The target is a restriction endonuclease domain-containing protein from Cyanophyceae.

Target sequence: MSGKSQVEVYRLEGSFYELLTPNNRNHYPIPEMGVELGIWSGIYQNVELPWLRWWDSDGNLLLSSEERAERERQRADRLAARLQELGIDPNEIM

Starting nanobody sequence: QVQLVETGGGLVQAGGSLRLSCVASGGTFSILAMGWFRQAPGKERDFVAGIIISSGETYYQDSVKGRFTISRDNAKNTVYLQMNSLKPEDTAVYYCKALVLDFGLRLILLTVWGRGTLVTVSS

Every structure and every effect on binding described here is a computed prediction, not a measurement.

The S54A/L110D variant (numbered sequentially along the chain) is predicted to bind much less strongly than the starting design. In the starting binder, S54 in CDR2 only grazes target W54, while L110 in CDR3 lies against target Y10 and Y17. The variant has no reliable placement on the target. A likely cause is the charged aspartate replacing a leucine that covered aromatic rings.

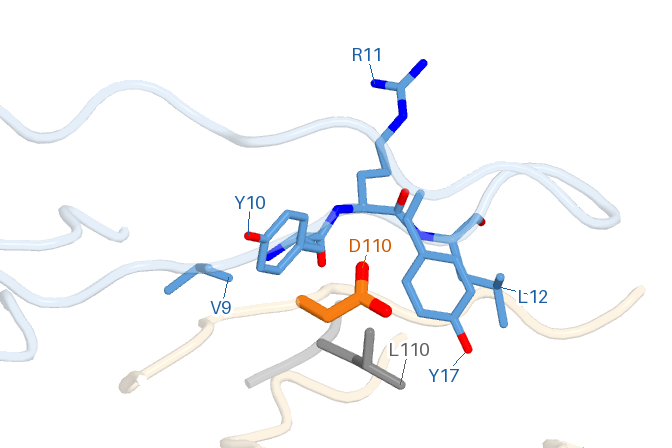
L110D is overlaid on the earlier design's pose near target V9, Y10, R11, L12 and Y17, with the old side chain gray, the new one orange and target residues blue. Dashes in these pictures mark polar contacts in a single prediction; the description keeps to bonds found in a majority of the models.

For variant I51E/T111Q, predicted affinity is lower than that of the starting design. Binder position 51 in CDR2 skims target M33 before and after. In CDR3, Q111 keeps threonine's backbone hydrogen bonds to target Y10 and L12, but its packing moves from target Y28 to R11 and L20. Binder I52 gains target M33, while binder L99 and L109 lose target Y28 and E8, respectively. Either edit could be responsible.

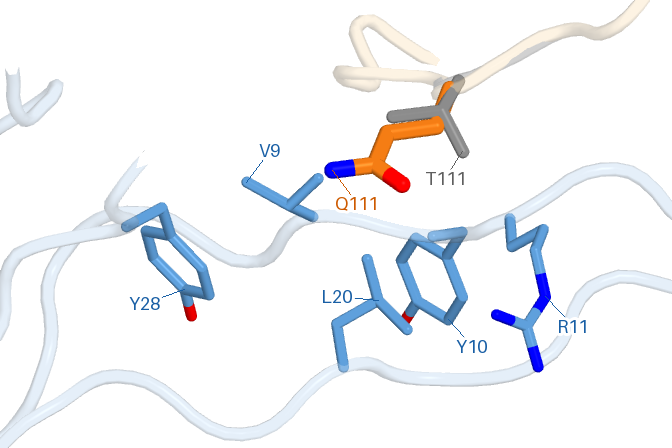
T111Q is shown with target V9, Y10, R11, L20 and Y28.

With G50R/T111K, modelled binding is greatly diminished. Binder G50 in CDR2 originally just reaches target M33, and T111 rests on target Y28. No dependable complex emerges, perhaps because long, positively charged side chains suit these largely nonpolar neighbours poorly.

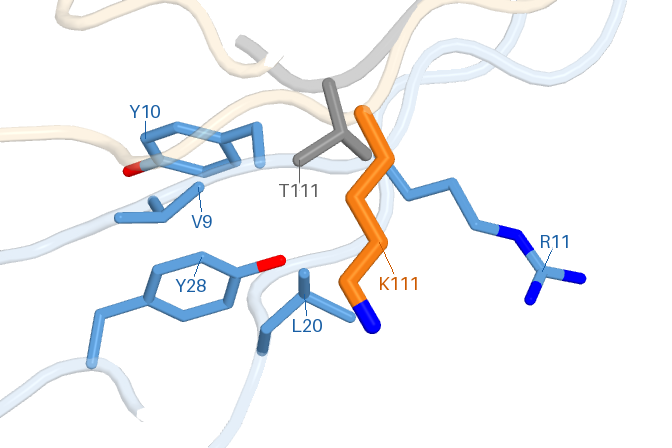
T111K is overlaid on the earlier pose beside target V9, Y10, R11, L20 and Y28.

The L109I/T111F variant is predicted to bind more strongly, and it becomes the best design so far. In CDR3, I109 keeps leucine's contacts with target V9, L37 and L52 and its backbone hydrogen bond to Y10. It also reaches target V7 and trades packing on E8 for a backbone hydrogen bond. Binder F111 retains the backbone bonds to target Y10 and L12 and now lies against V9, L20 and I30 instead of Y28.

Elsewhere, binder R106 gains a salt bridge to target E8 and a hydrogen bond to Y10, binder V112 meets target L12, and binder L99 loses target Y28. Isoleucine favors an extended backbone, which may help pairing with the target strand, and phenylalanine plausibly fills a hydrophobic patch. Their contributions cannot be separated, and both are carried forward.

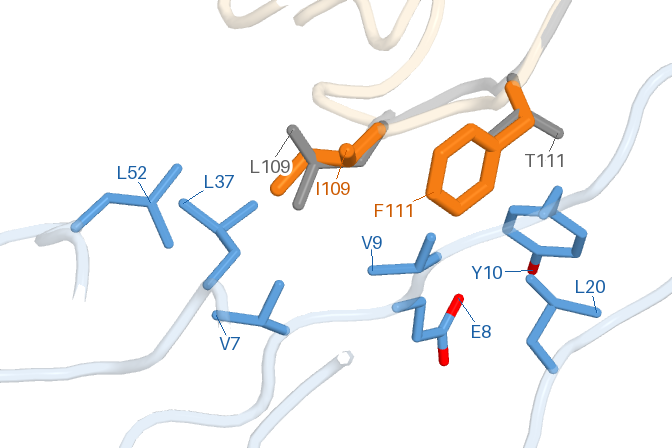
L109I/T111F is shown with target V7, E8, V9, Y10, L20, L37 and L52.

For variant L32Y/I52E, computed affinity is far lower than that of the best design so far. Binder L32 in CDR1 lightly brushes target L37, L52 and W54, and I52 in CDR2 sits against target V35 and W54. The variant cannot be placed with confidence. Burying glutamate on that nonpolar surface would be costly, though the larger tyrosine may also interfere.

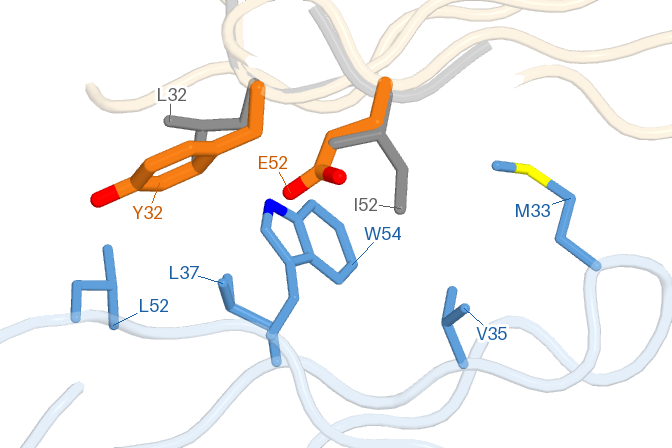
L32Y/I52E is overlaid on the earlier pose near target M33, V35, L37, L52 and W54.

With I51Y/F111N, predicted binding is sharply diminished. Binder position 51 still only skims target M33. N111 keeps the backbone bond to target Y10 but loses the one to L12, along with the ring's packing against V9, L20 and I30. This suggests that a small polar amide cannot stand in for phenylalanine.

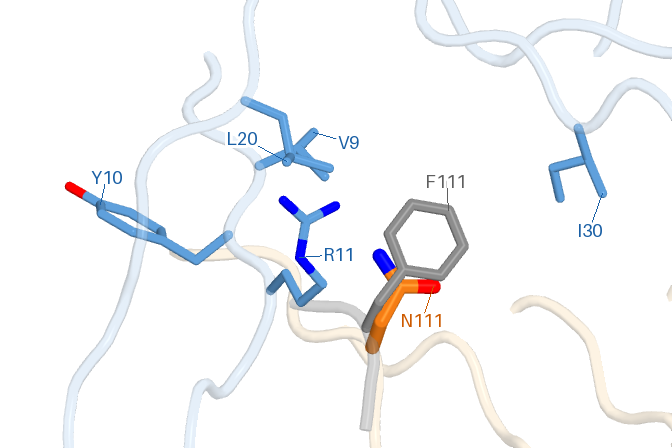
F111N is shown with target V9, Y10, R11, L20 and I30.

The I51L/L110D variant is expected to bind far less strongly. In the best design so far, binder I51 has little contact with target M33, whereas L110 covers target Y10, L12 and Y17. Aspartate at 110 again comes with an uncertain binding mode, this time beside a conservative edit, which strengthens the suspicion that this surface disfavors negative charge.

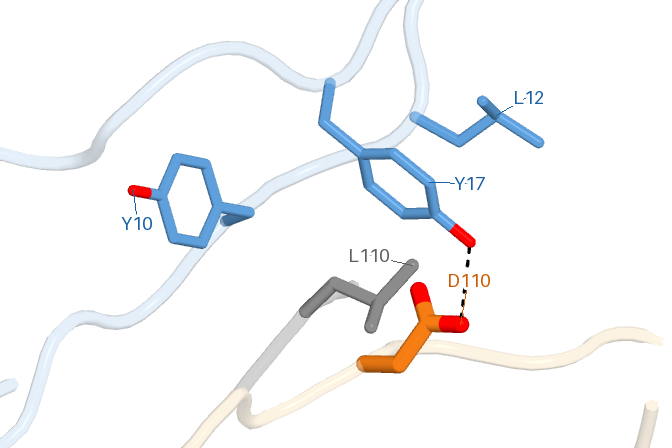
L110D is shown with target Y10, L12 and Y17.

For variant I109F/L110M, predicted affinity is much lower. Binder M110 keeps leucine's partners, target Y10, L12 and Y17. F109 holds target V7, V9 and L52 but loses L37 and the backbone bond to E8. Binder L32 picks up target L37, yet R106 loses its links to target E8 and Y10, and binder I108 leaves target Y17. The ring at 109 may be too bulky for CDR3 to lie as before.

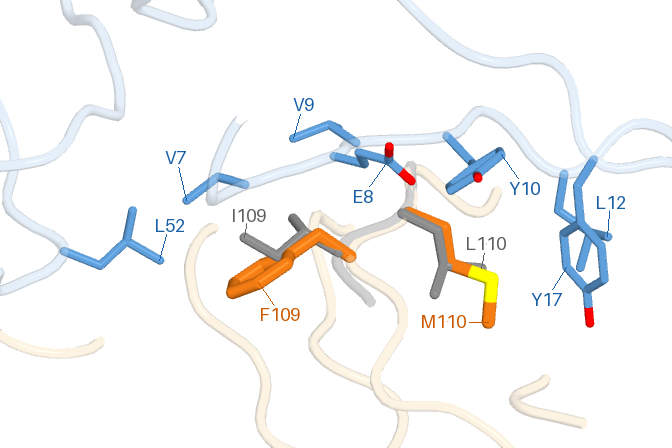
I109F/L110M is shown with target V7, E8, V9, Y10, L12, Y17 and L52.

With S54K/L110V, modelled binding is roughly preserved, and neither edit is kept. Binder K54 gives up serine's faint contact with target W54 and finds no steady partner. V110 still covers target Y10, L12 and Y17 and adds R11, so a smaller hydrophobic residue seems acceptable. Binder R106 loses its salt bridge and hydrogen bond here too, suggesting that these are dispensable.

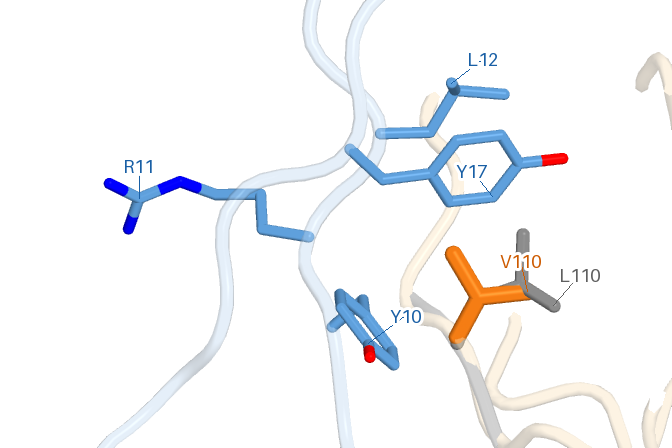
L110V is shown with target Y10, R11, L12 and Y17.

The G50N/I52T variant is predicted to bind much less strongly, and its position on the target is unresolved. Threonine offers less nonpolar surface than binder I52 presented to target V35 and W54, while asparagine adds a polar side chain where glycine lay near target M33. Either change could unsettle CDR2.

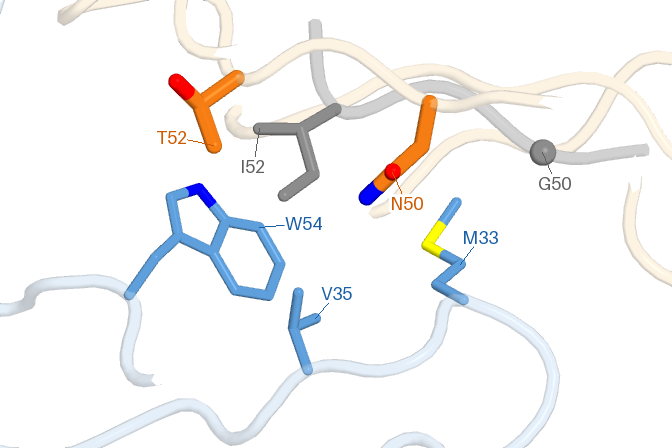
G50N/I52T is shown with target M33, V35 and W54.

For variant I52P/R106K, computed affinity is far lower, with no trustworthy arrangement of the complex. Lysine keeps the charge that binder R106 offered target E8. Proline is the likelier problem, since it constrains the CDR2 backbone and removes the isoleucine that lay on target V35 and W54.

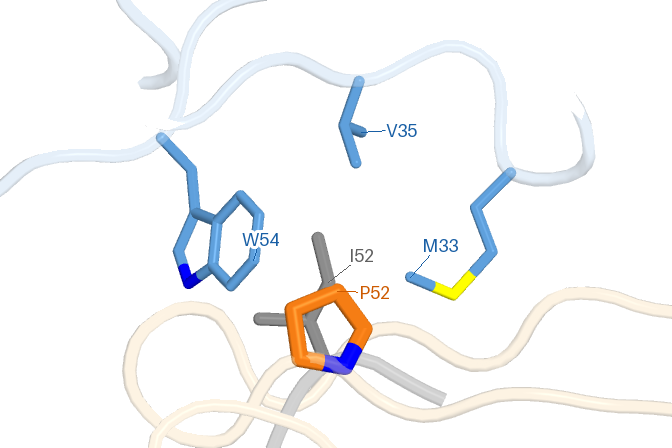
I52P is shown with target M33, V35 and W54.

With R106Y/I109Y, predicted binding is greatly diminished, and the new contacts cannot be read reliably. Tyrosine at binder position 106 cannot form arginine's salt bridge to target E8. At 109, it brings bulk and a hydroxyl to the spot where isoleucine fitted among target V7, V9, L37 and L52, possibly crowding it as phenylalanine may have.

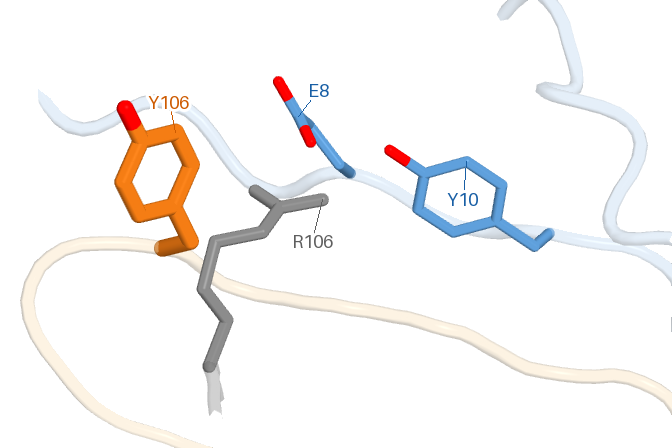
R106Y is overlaid on the earlier pose beside target E8 and Y10.

The R106M/I109N variant is expected to bind far less strongly and finds no convincing fit. Methionine removes the charge facing target E8. Asparagine is close to isoleucine in size but polar, so it probably suits the hydrophobic surroundings of binder position 109 poorly.

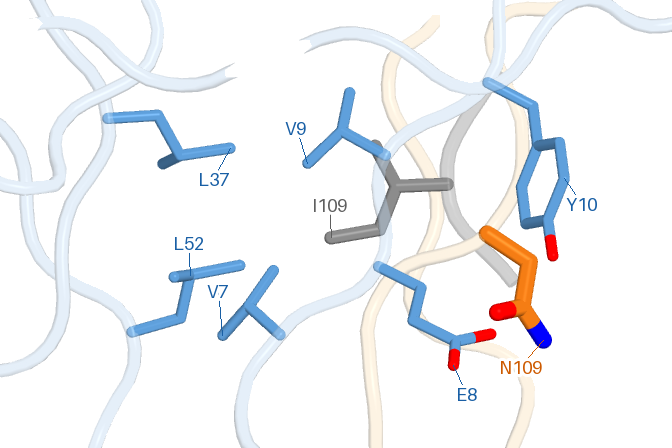
I109N is shown with target V7, E8, V9, Y10, L37 and L52.

For variant I52F/F111D, predicted affinity is much lower, and the binding geometry is uncertain. Aspartate puts a charge where binder F111 covered target V9, L20 and I30, which could be enough to explain the loss. Whether phenylalanine at 52 could lie on target V35 and W54 remains open.

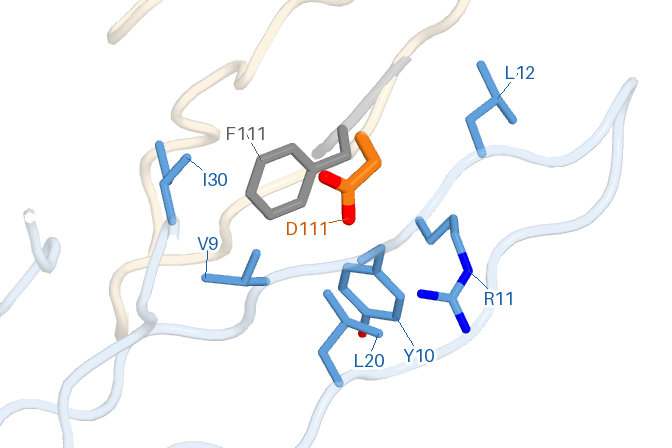
F111D is overlaid on the earlier pose near target V9, Y10, R11, L12, L20 and I30.

With G50M/Y59F, modelled binding is sharply diminished. In CDR2, M50 now presses against target M33, which glycine hardly reached, and F59 keeps M33 but loses tyrosine's contact with target V35. Binder framework residue F47 also loses target M33, and binder I52 loses target V35. The methionine may win its contact by displacing its neighbours, although the missing hydroxyl at 59 could matter too.

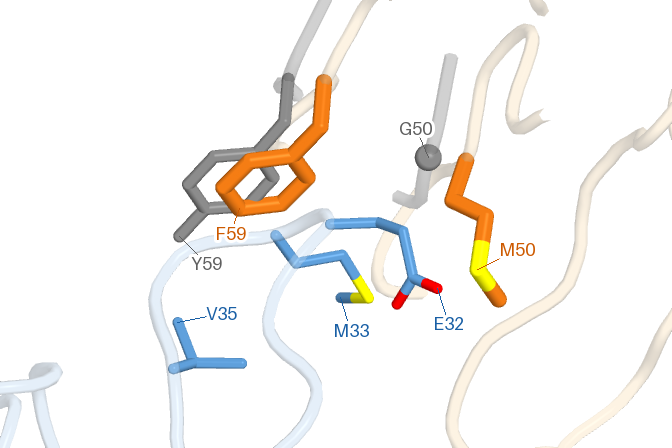
G50M/Y59F is shown with target E32, M33 and V35.

The S55L/L110Y variant is predicted to bind more strongly than the best design so far, and both edits are kept. Binder S55 in CDR2 had no steady partner, whereas L55 reaches target L62 and S64. Y110 keeps leucine's contacts with target Y10, L12 and Y17, now setting a ring among the target's tyrosines.

Binder Q1 gains packing against target Y17 and a hydrogen bond to the S15 backbone, and binder E57 forms a salt bridge with target R68. Meanwhile, binder R106 loses its links to target E8 and Y10, and I109 loses target V7. The gain may come from the wider CDR2 footprint, the aromatic packing or both.

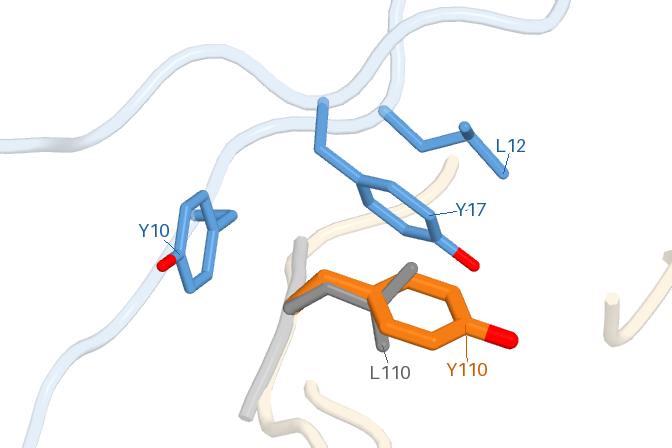
L110Y is shown with target Y10, L12 and Y17.

The best design overall carries S55L/L109I/L110Y/T111F. It is predicted to bind far more strongly than the starting nanobody, with moderate confidence in the modelled interface.

Final sequence: QVQLVETGGGLVQAGGSLRLSCVASGGTFSILAMGWFRQAPGKERDFVAGIIISLGETYYQDSVKGRFTISRDNAKNTVYLQMNSLKPEDTAVYYCKALVLDFGLRLIIYFVWGRGTLVTVSS

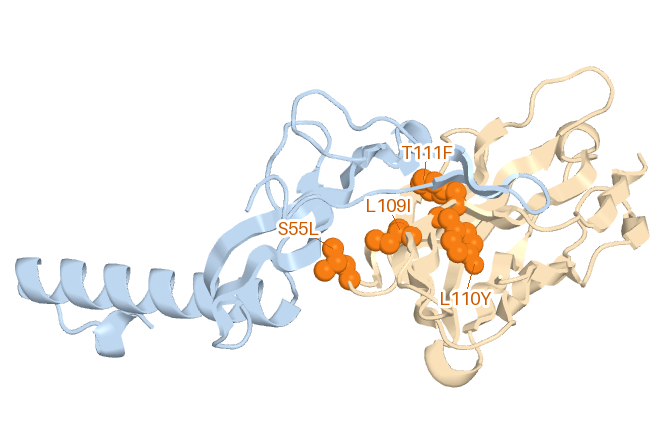
The whole final complex is shown with the target pale blue, the binder pale orange and the side chains of S55L/L109I/L110Y/T111F as orange spheres.

The predictions favor a binder whose CDR3 pairs its backbone with the target strand at Y10 and L12 and covers the surrounding surface with hydrophobic side chains. The preferred combination is isoleucine at 109 against target V9, tyrosine at 110 against target Y10, L12 and Y17, and phenylalanine at 111 against target V9, L20 and I30. Leucine or valine also appears workable at 110. A second patch, around target M33, V35 and W54, is served by binder A33, F47, I52, Y59 and L99, with glycine retained at 50. Leucine at 55 and glutamate at 57 extend the interface to target L62, S64 and R68, while the salt bridge from binder R106 appears optional.

Because the edits came in pairs, rules for single positions are inferences. With that caution, the predictions argue against aspartate at binder position 110, polar or charged replacements at 111, aromatic or polar residues at 109, larger residues at 50, and polar residues or proline at 52.